# Nanobody variants against a helical face of a RelE/ParE family toxin

The binder covers one face of a helix, where charged side chains give way to a largely hydrophobic patch, together with the adjoining loop and the target's N terminus. The target is a type II toxin-antitoxin system RelE/ParE family toxin from Prevotellaceae, and the binder is a nanobody (VHH). All structures and changes in binding described here are computed rather than measured.

Target sequence: MVKIRVLPPTQEDIRYCIEYARDEFGRKCVLRWKKELEAIYARLIMFPLSYSPEPILKDFHRDYRSALLMDNFKLIYRYDKERDEIVIVDIWYTKRSQQALLRQFKRKL

Starting nanobody: QVQLVESGGGMVQPGGSLRLSCAASGFIFKDFTMSWVRRAPGKGPEWVSTISVDGNVTNYADSVKGRFTISRDNAKNTLYLQMNSLKPEDTALYYCAAINFPRKTLHWGQGTQVTVSS

In silico complex, binder last:
């Protein structure tokens, strides 16, 4: 079965997003976050390449792809074919500027 | 003994409807994320839809969005796919899959054939 690895800084970012959701919108929003993440992960372990390439990362060497999450977020990942592993590289709040998202993403590399 | 048994496939004309069922046994169904996957003749497998353990979060492939509805009944250990406005492109063998991500467990069904033709 394909393995999923979330980079440590991205684990912290996801935790922060869920804590913010709890504080602003309550426990039902937290439960939806968890269910949507699990649904994305279920699809990824069956079909690692089934989400679309991320357009603003097209010029990077690796094939980065994105999955929509909670309407306003993207989960950024790549598939490591040699290790048969999904690497969750970043999480984006899509209302931030492209420049801010690129800067954040480059820090995760 | 883990089993996933699909049913409800058949032959239908374009524009028609079918409802697929996937009956589960031998595992705790309510703990599993469920998916529908299809394999068209001469093509590789294609993800169709996924539903969360409680049924409240659903996702669909763009090719079926608005036409197909995934649902589940945890009391009956059954997953469903309502397929409306069927097209010849929907012709495929349809499988259900059960995933418990924390326990790293994946189960597959045998599939049910759907044929959409004039």
């Amino acid at each position: 079965m394909v393995k999923i690895r979330v980079l440590p800084p991205t684990q912290e970012d996801i935790r922060y997003c869920i804590e913010y959701a709890r504080d602003e919108f309550g426990r039902k929003c937290v439960l939806r976050w968890k269910k949507e993440l699990e649904a994305i992960y279920a699809r990824l372990i069956m079909f690692p390449l089934s989400y679309s390439p991320e357009p603003i990362l097209k010029d990077f060497h690796r094939d980065y792809r994105s999955a929509l999450l909670m309407d306003n977020f993207k989960l950024i990942y790549r598939y490591d074919k040699e290790r048969d592993e999904i690497v969750i590289v970043d999480i984006w709040y899509t209302k931030r500027s492209q420049q801010a998202l690129l800067r954040q993403f480059k820090r995760k590399l | 003994q883990v089993q996933l048994v699909e049913s409800g496939g058949g032959m239908v004309q374009p524009g028609g409807s079918l409802r697929l069922s996937c009956a589960a046994s031998g595992f705790i169904f309510k703990d599993f994320t469920m998916s529908w996957v299809r394999r068209a003749p001469g093509k590789g497998p294609e993800w169709v839809s996924t539903i969360s353990v409680d049924g409240n979060v659903t996702n669909y492939a763009d090719s079926v969005k608005g036409r197909f509805t995934i649902s589940r009944d945890n009391a009956k250990n059954t997953l469903y796919l309502q397929m409306n406005s069927l097209k010849p492109e929907d012709t495929a063998l349809y499988y259900c899959a059960a995933i418990n991500f924390p326990r790293k467990t994946l189960h597959w069904g045998q599939g049910t054939q759907v044929t959409v033709s004039s």

Residues are numbered sequentially along each chain, without an antibody numbering scheme. In the starting design, the binder's CDR2 meets the charged end of the site: Ser52, Asp54 and Val57 surround target Lys35, and Thr50 rests on target Ala39. In CDR3, Ile99 and Phe101 cover target Tyr41, Ala42, Ile45 and Met46, while Lys104 reaches target Met1. Binder Ser35 and Trp108 also touch Met46, and framework residues Val37, Pro45 and Trp47 gather around target Phe47.

## Step 1. p.Val57His

The predicted outcome for p.Val57His is a looser binder than the running best, here the starting design. Val57 in CDR2 lies against target Lys35 and Glu36. The variant cannot be placed reliably on the target, so its contacts are unknown. A larger, more polar ring may fit poorly where valine meets the aliphatic stems of these charged residues.

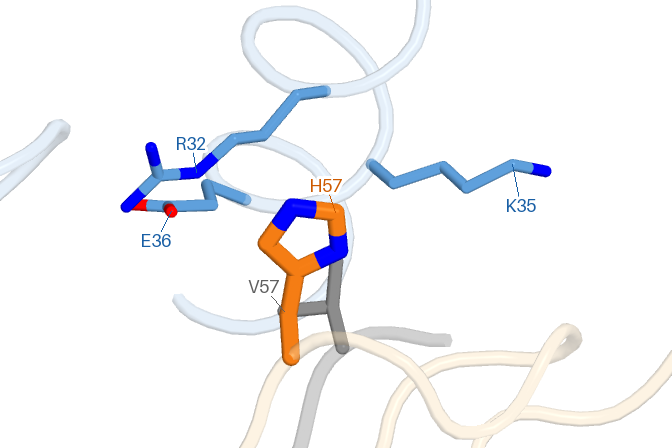
The p.Val57His site is shown near target Arg32, Lys35 and Glu36, with the old side chain in gray, the new one in orange and target residues in blue. Only one of the repeated predictions is pictured each time, with dashes for its possible hydrogen bonds; the description keeps to bonds found in a majority of the models.

## Step 2. p.Asn56Ala and p.Ile99Leu

The takeaway for p.Asn56Ala with p.Ile99Leu is that predicted binding holds about steady. CDR2 position 56 only grazes target Lys35 with either side chain. In CDR3, leucine keeps isoleucine's contact with target Ala42 and trades Met46 for Ile45, plausibly an even exchange of hydrophobic neighbors. Neither substitution is retained.

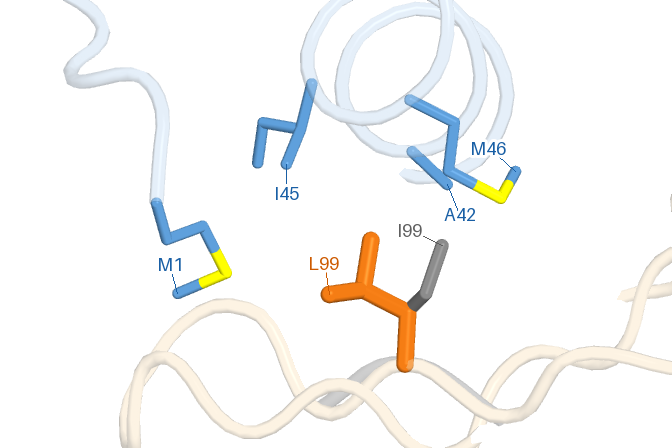
The p.Ile99Leu site is shown with target Met1, Ala42, Ile45 and Met46.

## Step 3. p.Asp54Ser and p.Ile99Val

Combining p.Asp54Ser and p.Ile99Val yields a binder expected to grip the target less firmly than the running best. Serine lacks the charge for the salt bridge that binder Asp54 makes with target Lys35, and valine shortens the side chain facing target Ala42 and Met46. The lost charge is a plausible cause, but the model gives no dependable structure and the two effects are not separated. The pair is dropped.

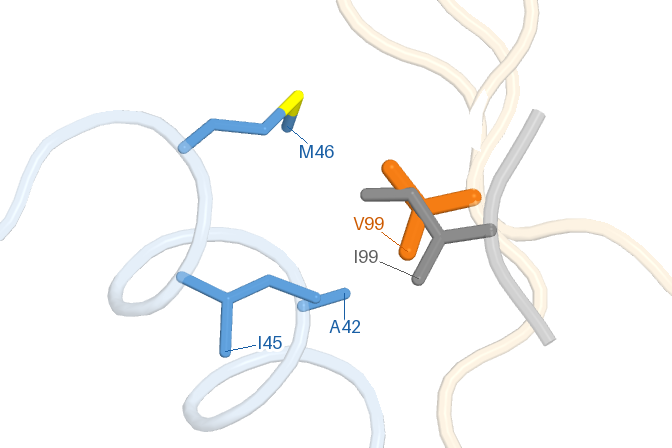
The p.Ile99Val site is shown with target Ala42, Ile45 and Met46.

## Step 4. p.Thr50Tyr and p.Ile99Ser

The pairing of p.Thr50Tyr and p.Ile99Ser merits a look because it leaves predicted binding about where it was. Tyr50 in CDR2 keeps threonine's contact with target Ala39 and extends to Ala42. Ser99 gives up isoleucine's packing and only brushes target Ala42 and Ile45.

Elsewhere, binder Leu106 settles against target Met46, while binder Ser52 and Asp54 lose their packing against target Lys35. These gains and losses may roughly cancel, and the starting design remains the running best.

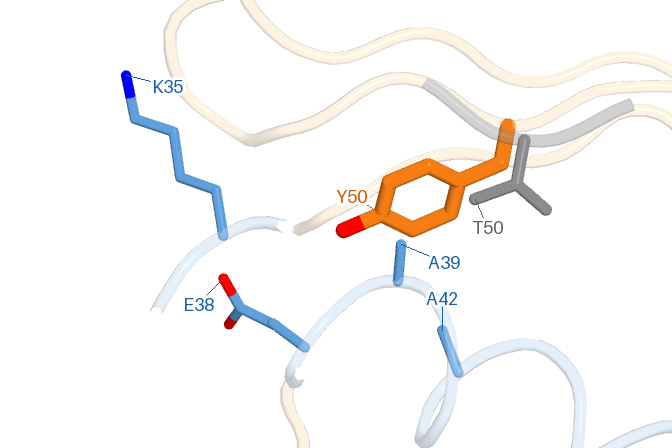
The p.Thr50Tyr site is shown with target Lys35, Glu38, Ala39 and Ala42.

## Step 5. p.Lys104Arg and p.Leu106Tyr

If p.Lys104Arg and p.Leu106Tyr are made, the nanobody is predicted to bind far worse than the running best. Both CDR3 positions lie near target Met1, which Lys104 contacts and Leu106 scarcely reaches. The bulkier replacements may crowd this edge of the site, although the variant's placement is too uncertain to show this or to implicate either alone. Neither is kept.

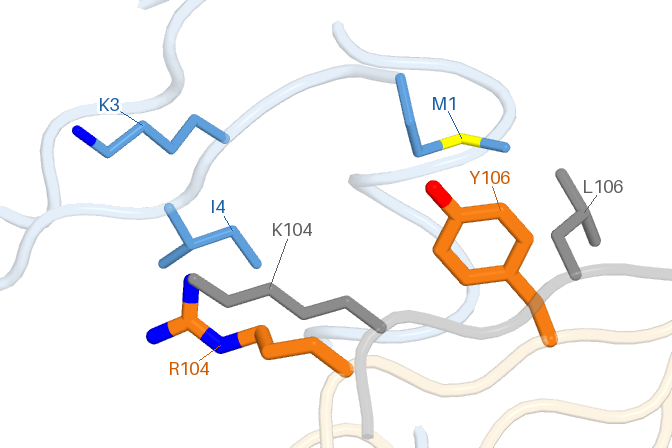
The p.Lys104Arg and p.Leu106Tyr sites are shown with target Met1, Lys3 and Ile4.

## Step 6. p.Ile99Gly

The complex with the binder bearing p.Ile99Gly is predicted to be looser than with the running best. Glycine removes the side chain that covers target Ala42 and Met46, and no trustworthy bound arrangement emerges. Uncompensated loss of packing, a more flexible CDR3, or both could be responsible. Ile99 stays.

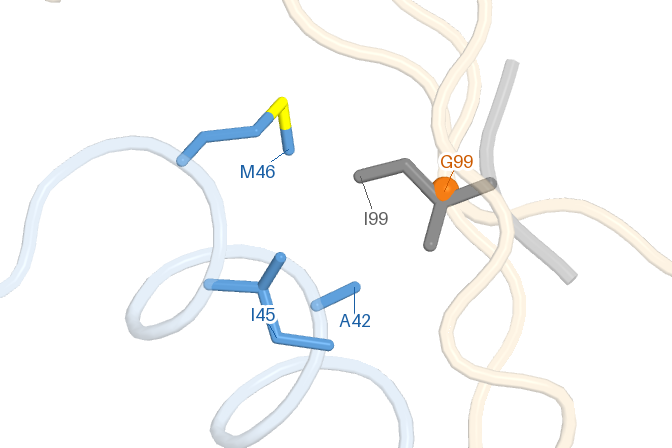
The p.Ile99Gly site is shown with target Ala42, Ile45 and Met46.

## Step 7. p.Asp54Gln and p.Ile99Phe

For p.Asp54Gln with p.Ile99Phe, the computed outcome is a much looser binder than the running best. Glutamine removes the negative charge opposite target Lys35, and phenylalanine brings a rigid ring to the position facing target Ala42 and Met46. Either could contribute, but the new contacts cannot be assigned with confidence. Both substitutions are discarded.

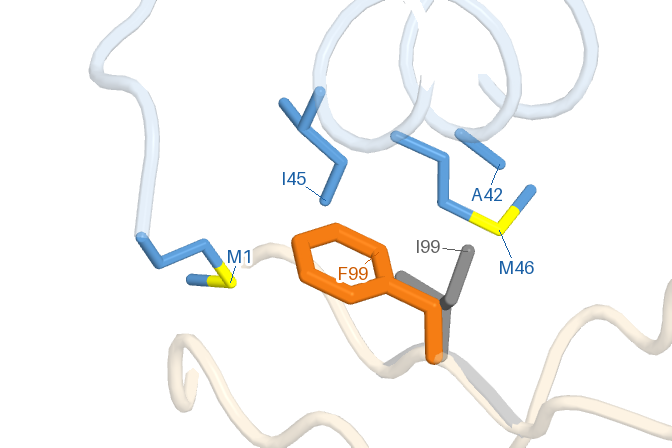
The p.Ile99Phe site is shown with target Met1, Ala42, Ile45 and Met46, with the variant superimposed on the earlier design's pose.

## Step 8. p.Ser52Gly, p.Asn59Ser and p.Ala97Glu

The takeaway for p.Ser52Gly, p.Asn59Ser and p.Ala97Glu together is that modelled binding deteriorates sharply. In the running best, Ser52 of CDR2 touches target Lys35, while Asn59 of CDR2 and Ala97 of CDR3 lie at the fringes of target Ala39 and Met46, respectively. The variant has no well-defined position on the target. A charged glutamate near hydrophobic Met46 may be costly, though its effect is not isolated. None is carried forward.

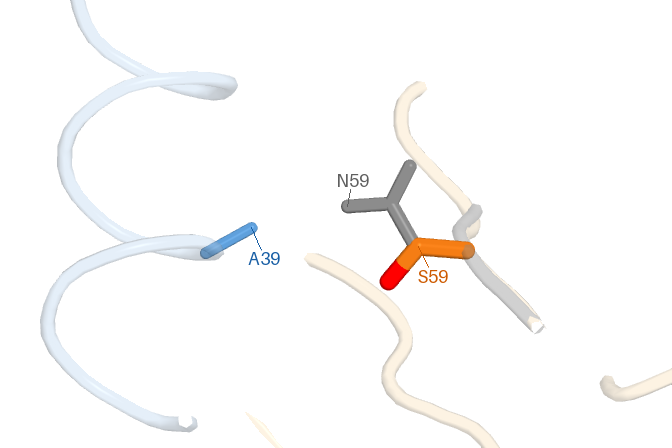
The p.Asn59Ser site is shown with target Ala39, with the variant superimposed on the earlier design's pose.

## Step 9. p.Thr33Val and p.Val53Arg

Introducing p.Thr33Val and p.Val53Arg yields a binder predicted to grip the target far more firmly than the running best. In CDR1, Thr33 only skims target Ala42, whereas the similarly sized but nonpolar valine sits against both Ala42 and Glu38. In CDR2, Val53 has no persistent partner, whereas arginine lies along target Glu38 and forms a salt bridge with it.

The pair thus engages an acidic residue through both packing and charge, which probably explains the gain, although the share due to each substitution is unknown. This variant becomes the running best.

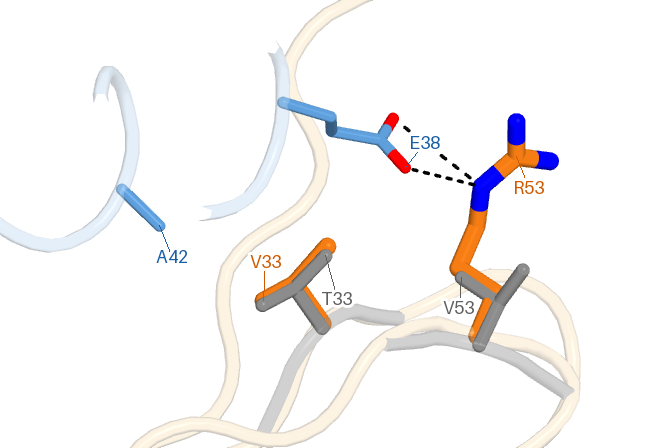
The p.Thr33Val and p.Val53Arg sites are shown with target Glu38 and Ala42.

## Step 10. p.Ser35Trp, p.Arg53Asn and p.Asn56Glu

The set of p.Ser35Trp, p.Arg53Asn and p.Asn56Glu merits a look because it severely impairs predicted binding. Tryptophan adds considerable bulk where the small Ser35 of CDR1 already meets target Met46. Asparagine cannot reproduce arginine's salt bridge to target Glu38, and glutamate adds a charge near target Lys35. Crowding and the lost ion pair are reasonable suspects, but no reliable structure is available to distinguish them. The running best is unchanged.

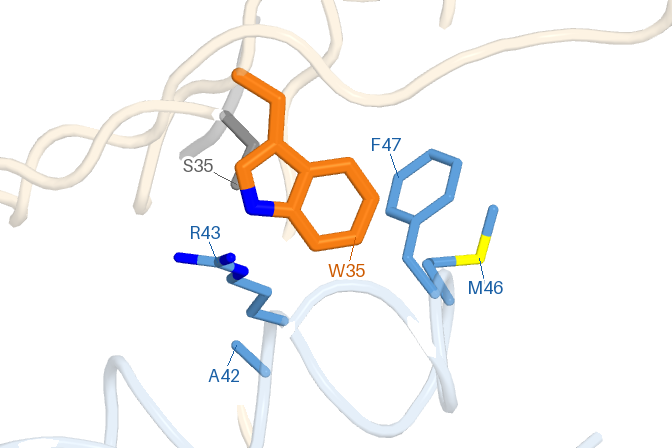
The p.Ser35Trp site is shown with target Ala42, Arg43, Met46 and Phe47.

## Step 11. p.Leu106Phe

If p.Leu106Phe is made, the nanobody is expected to bind the target far worse. In the running best, Leu106 of CDR3 now rests on target Met46. Phenylalanine does the same, while binder Ser52 loses its packing against target Lys35. These modest differences do not explain so large a decline. Leucine is retained.

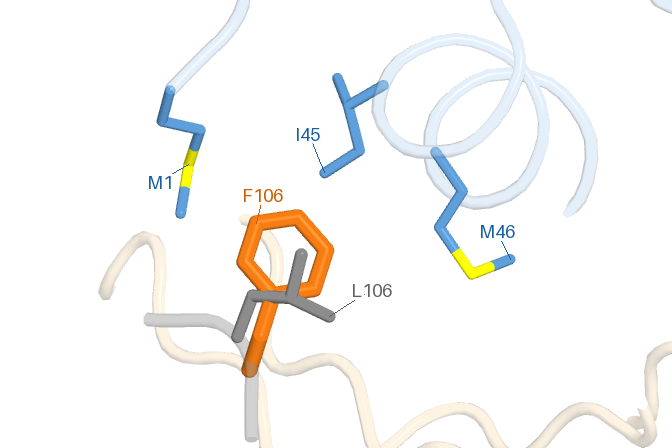
The p.Leu106Phe site is shown with target Met1, Ile45 and Met46.

## Step 12. p.Phe101Val

The complex with the binder bearing p.Phe101Val is predicted to be tighter than with the running best. Both side chains at this CDR3 position touch target Glu38, Tyr41, Ala42 and Ile45, so the contacts alone do not account for the gain. Compact valine may fit between these helical turns with less strain. Binder Ser52 again loses its packing against target Lys35, suggesting that this contact is not decisive. The substitution is carried forward.

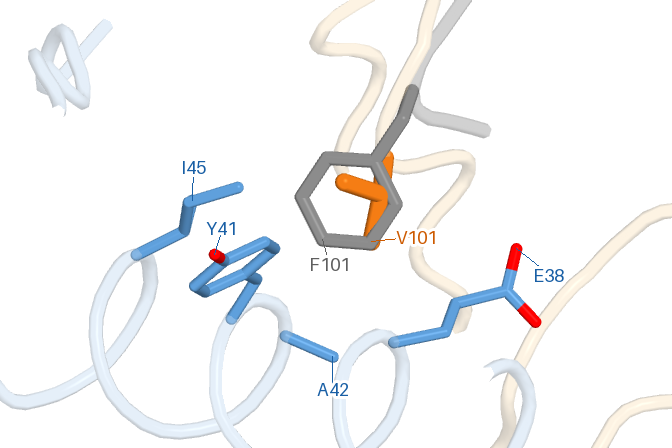
The p.Phe101Val site is shown with target Glu38, Tyr41, Ala42 and Ile45.

## Step 13. p.Asp54Gln

The predicted outcome for p.Asp54Gln alone is a much looser binder than the running best. Aspartate's packing and salt bridge with target Lys35 give way to a hydrogen bond from neutral glutamine. Binder Asn56 gains packing and a hydrogen bond with the same lysine, while binder Val57 loses its contact with target Glu36.

Neutral hydrogen bonds apparently cannot replace this ion pair, an inference consistent with steps 3 and 7. Asp54 stays.

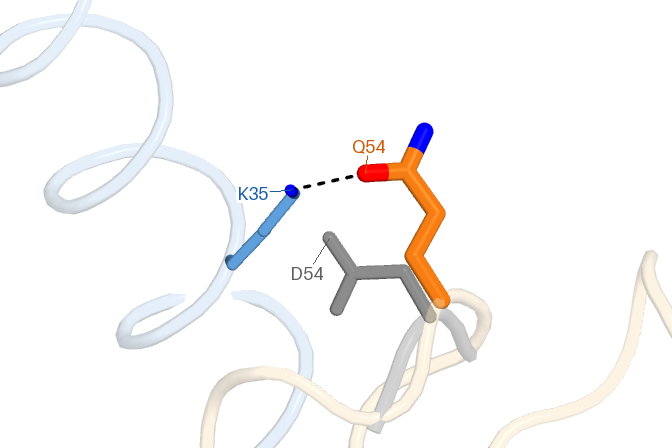
The p.Asp54Gln site is shown with target Lys35.

## Step 14. p.Thr50Val, p.Ser52Asp and p.Lys104Gln

The takeaway for p.Thr50Val, p.Ser52Asp and p.Lys104Gln is that computed binding deteriorates. Val50 has less contact with target Ala39 than threonine does, while Asp52 turns a marginal contact with target Lys35 into a salt bridge. Gln104 leaves target Met1 for Lys3 and Ile45 and hydrogen-bonds to the backbone of target Ile4. Binder Ile99 also reaches Ile45.

The contacts do not readily explain the decline, though the lost packing or repulsion between binder Asp52 and Asp54 might outweigh the additions. The set is not retained.

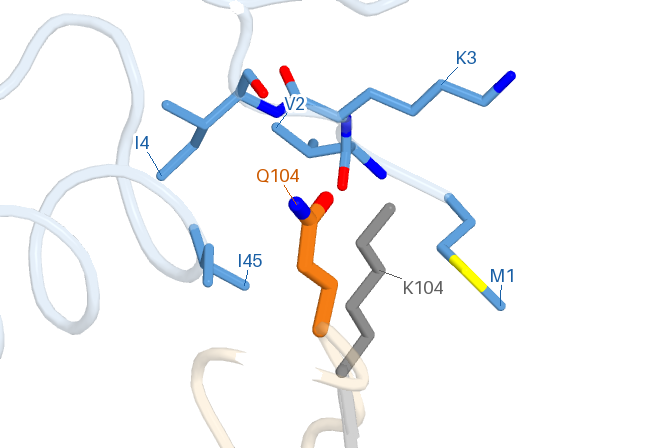
The p.Lys104Gln site is shown with target Met1, Val2, Lys3, Ile4 and Ile45.

## Step 15. p.Asn56Ser, p.Ile99Val and p.Thr105Leu

Together, p.Asn56Ser, p.Ile99Val and p.Thr105Leu yield a binder expected to grip the target more firmly than the running best. Ser56 forms a hydrogen bond with target Lys35, which asparagine only grazes. In CDR3, Val99 preserves the contacts with target Ala42 and Met46, and position 105 remains at the margin of target Met1.

The hydrogen bond is the clearest difference, but no substitution can be credited individually. Valine's presence here also suggests that the decline in step 3 owes more to losing Asp54. All three are carried forward.

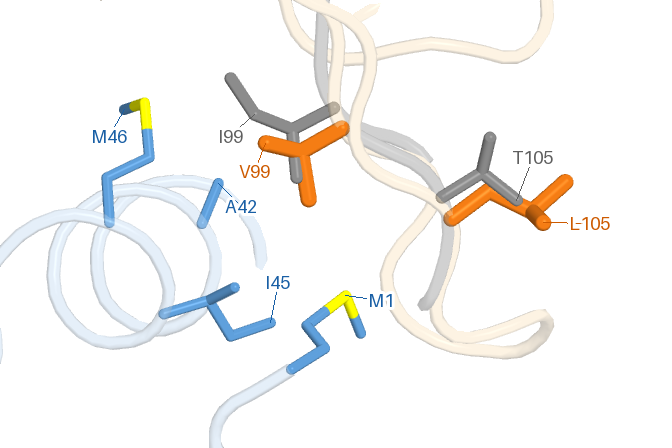
The p.Ile99Val and p.Thr105Leu sites are shown with target Met1, Ala42, Ile45 and Met46.

## Step 16. p.Asp54Leu

The substitution p.Asp54Leu merits a look because it greatly impairs predicted binding relative to the running best. Leucine resembles aspartate in branching but has no charge, and it makes only glancing contact with target Lys35. Loss of the salt bridge is the likely cause, as with the other neutral replacements here. It is not kept.

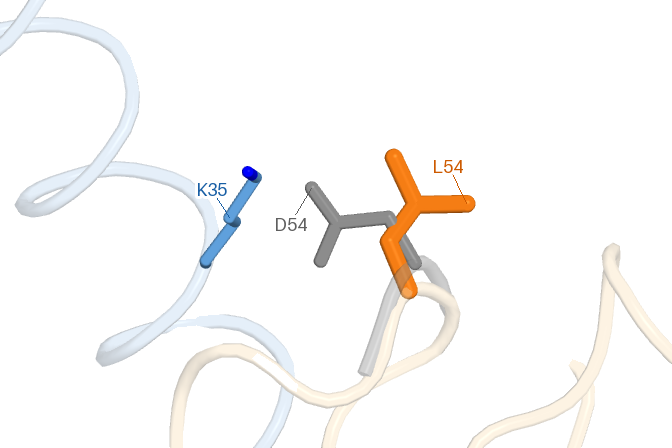
The p.Asp54Leu site is shown with target Lys35.

## The overall best design

The variant from step 15 ranks highest and is predicted to bind far better than the start, with a confidently modelled interface. It carries p.Thr33Val, p.Val53Arg, p.Asn56Ser, p.Ile99Val, p.Phe101Val and p.Thr105Leu.

Final sequence: QVQLVESGGGMVQPGGSLRLSCAASGFIFKDFVMSWVRRAPGKGPEWVSTISRDGSVTNYADSVKGRFTISRDNAKNTLYLQMNSLKPEDTALYYCAAVNVPRKLLHWGQGTQVTVSS

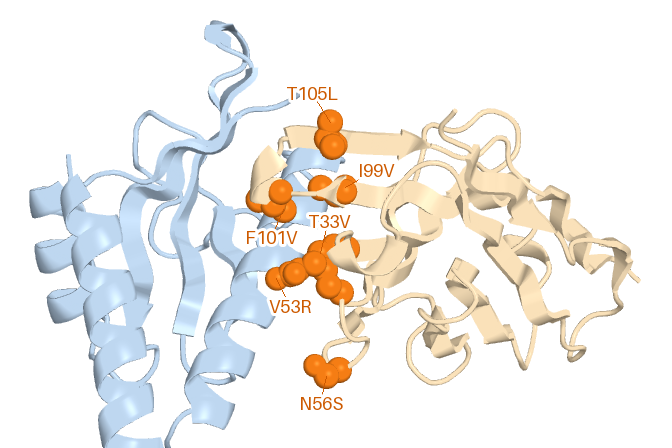
The whole final complex is shown with the target in pale blue, the binder in pale orange and the side chains that differ from the start as orange spheres.

## What this target wants from a binder

At the charged end of the helix, the predictions favor complementary charges in CDR2: Asp54 opposite target Lys35 and Arg53 opposite target Glu38. The evidence is most direct for Asp54, since Arg53 enters together with Val33. Binder Ser56 and Val57 supply a hydrogen bond and compact packing around the same lysine.

Along the rest of the helix, they favor modest aliphatic side chains, with binder Val33, Val99 and Val101 around target Ala42, and binder Leu106 beside Ser35 and Trp108 on target Met46. Binder Lys104 meets target Met1. Framework Val37, Pro45 and Trp47 provide a hydrophobic seat for target Phe47, although these positions are not varied.

The predictions disfavor neutral replacements for binder Asp54, histidine at 57, glycine at 99 and aromatic rings at 106, and they prefer valine to phenylalanine at 101. Tryptophan at binder position 35 and glutamate at 97 are also suspect, though each appears only in combination. Overall, the models favor a binder that keeps both salt bridges and covers the neighboring hydrophobic surface without excess bulk.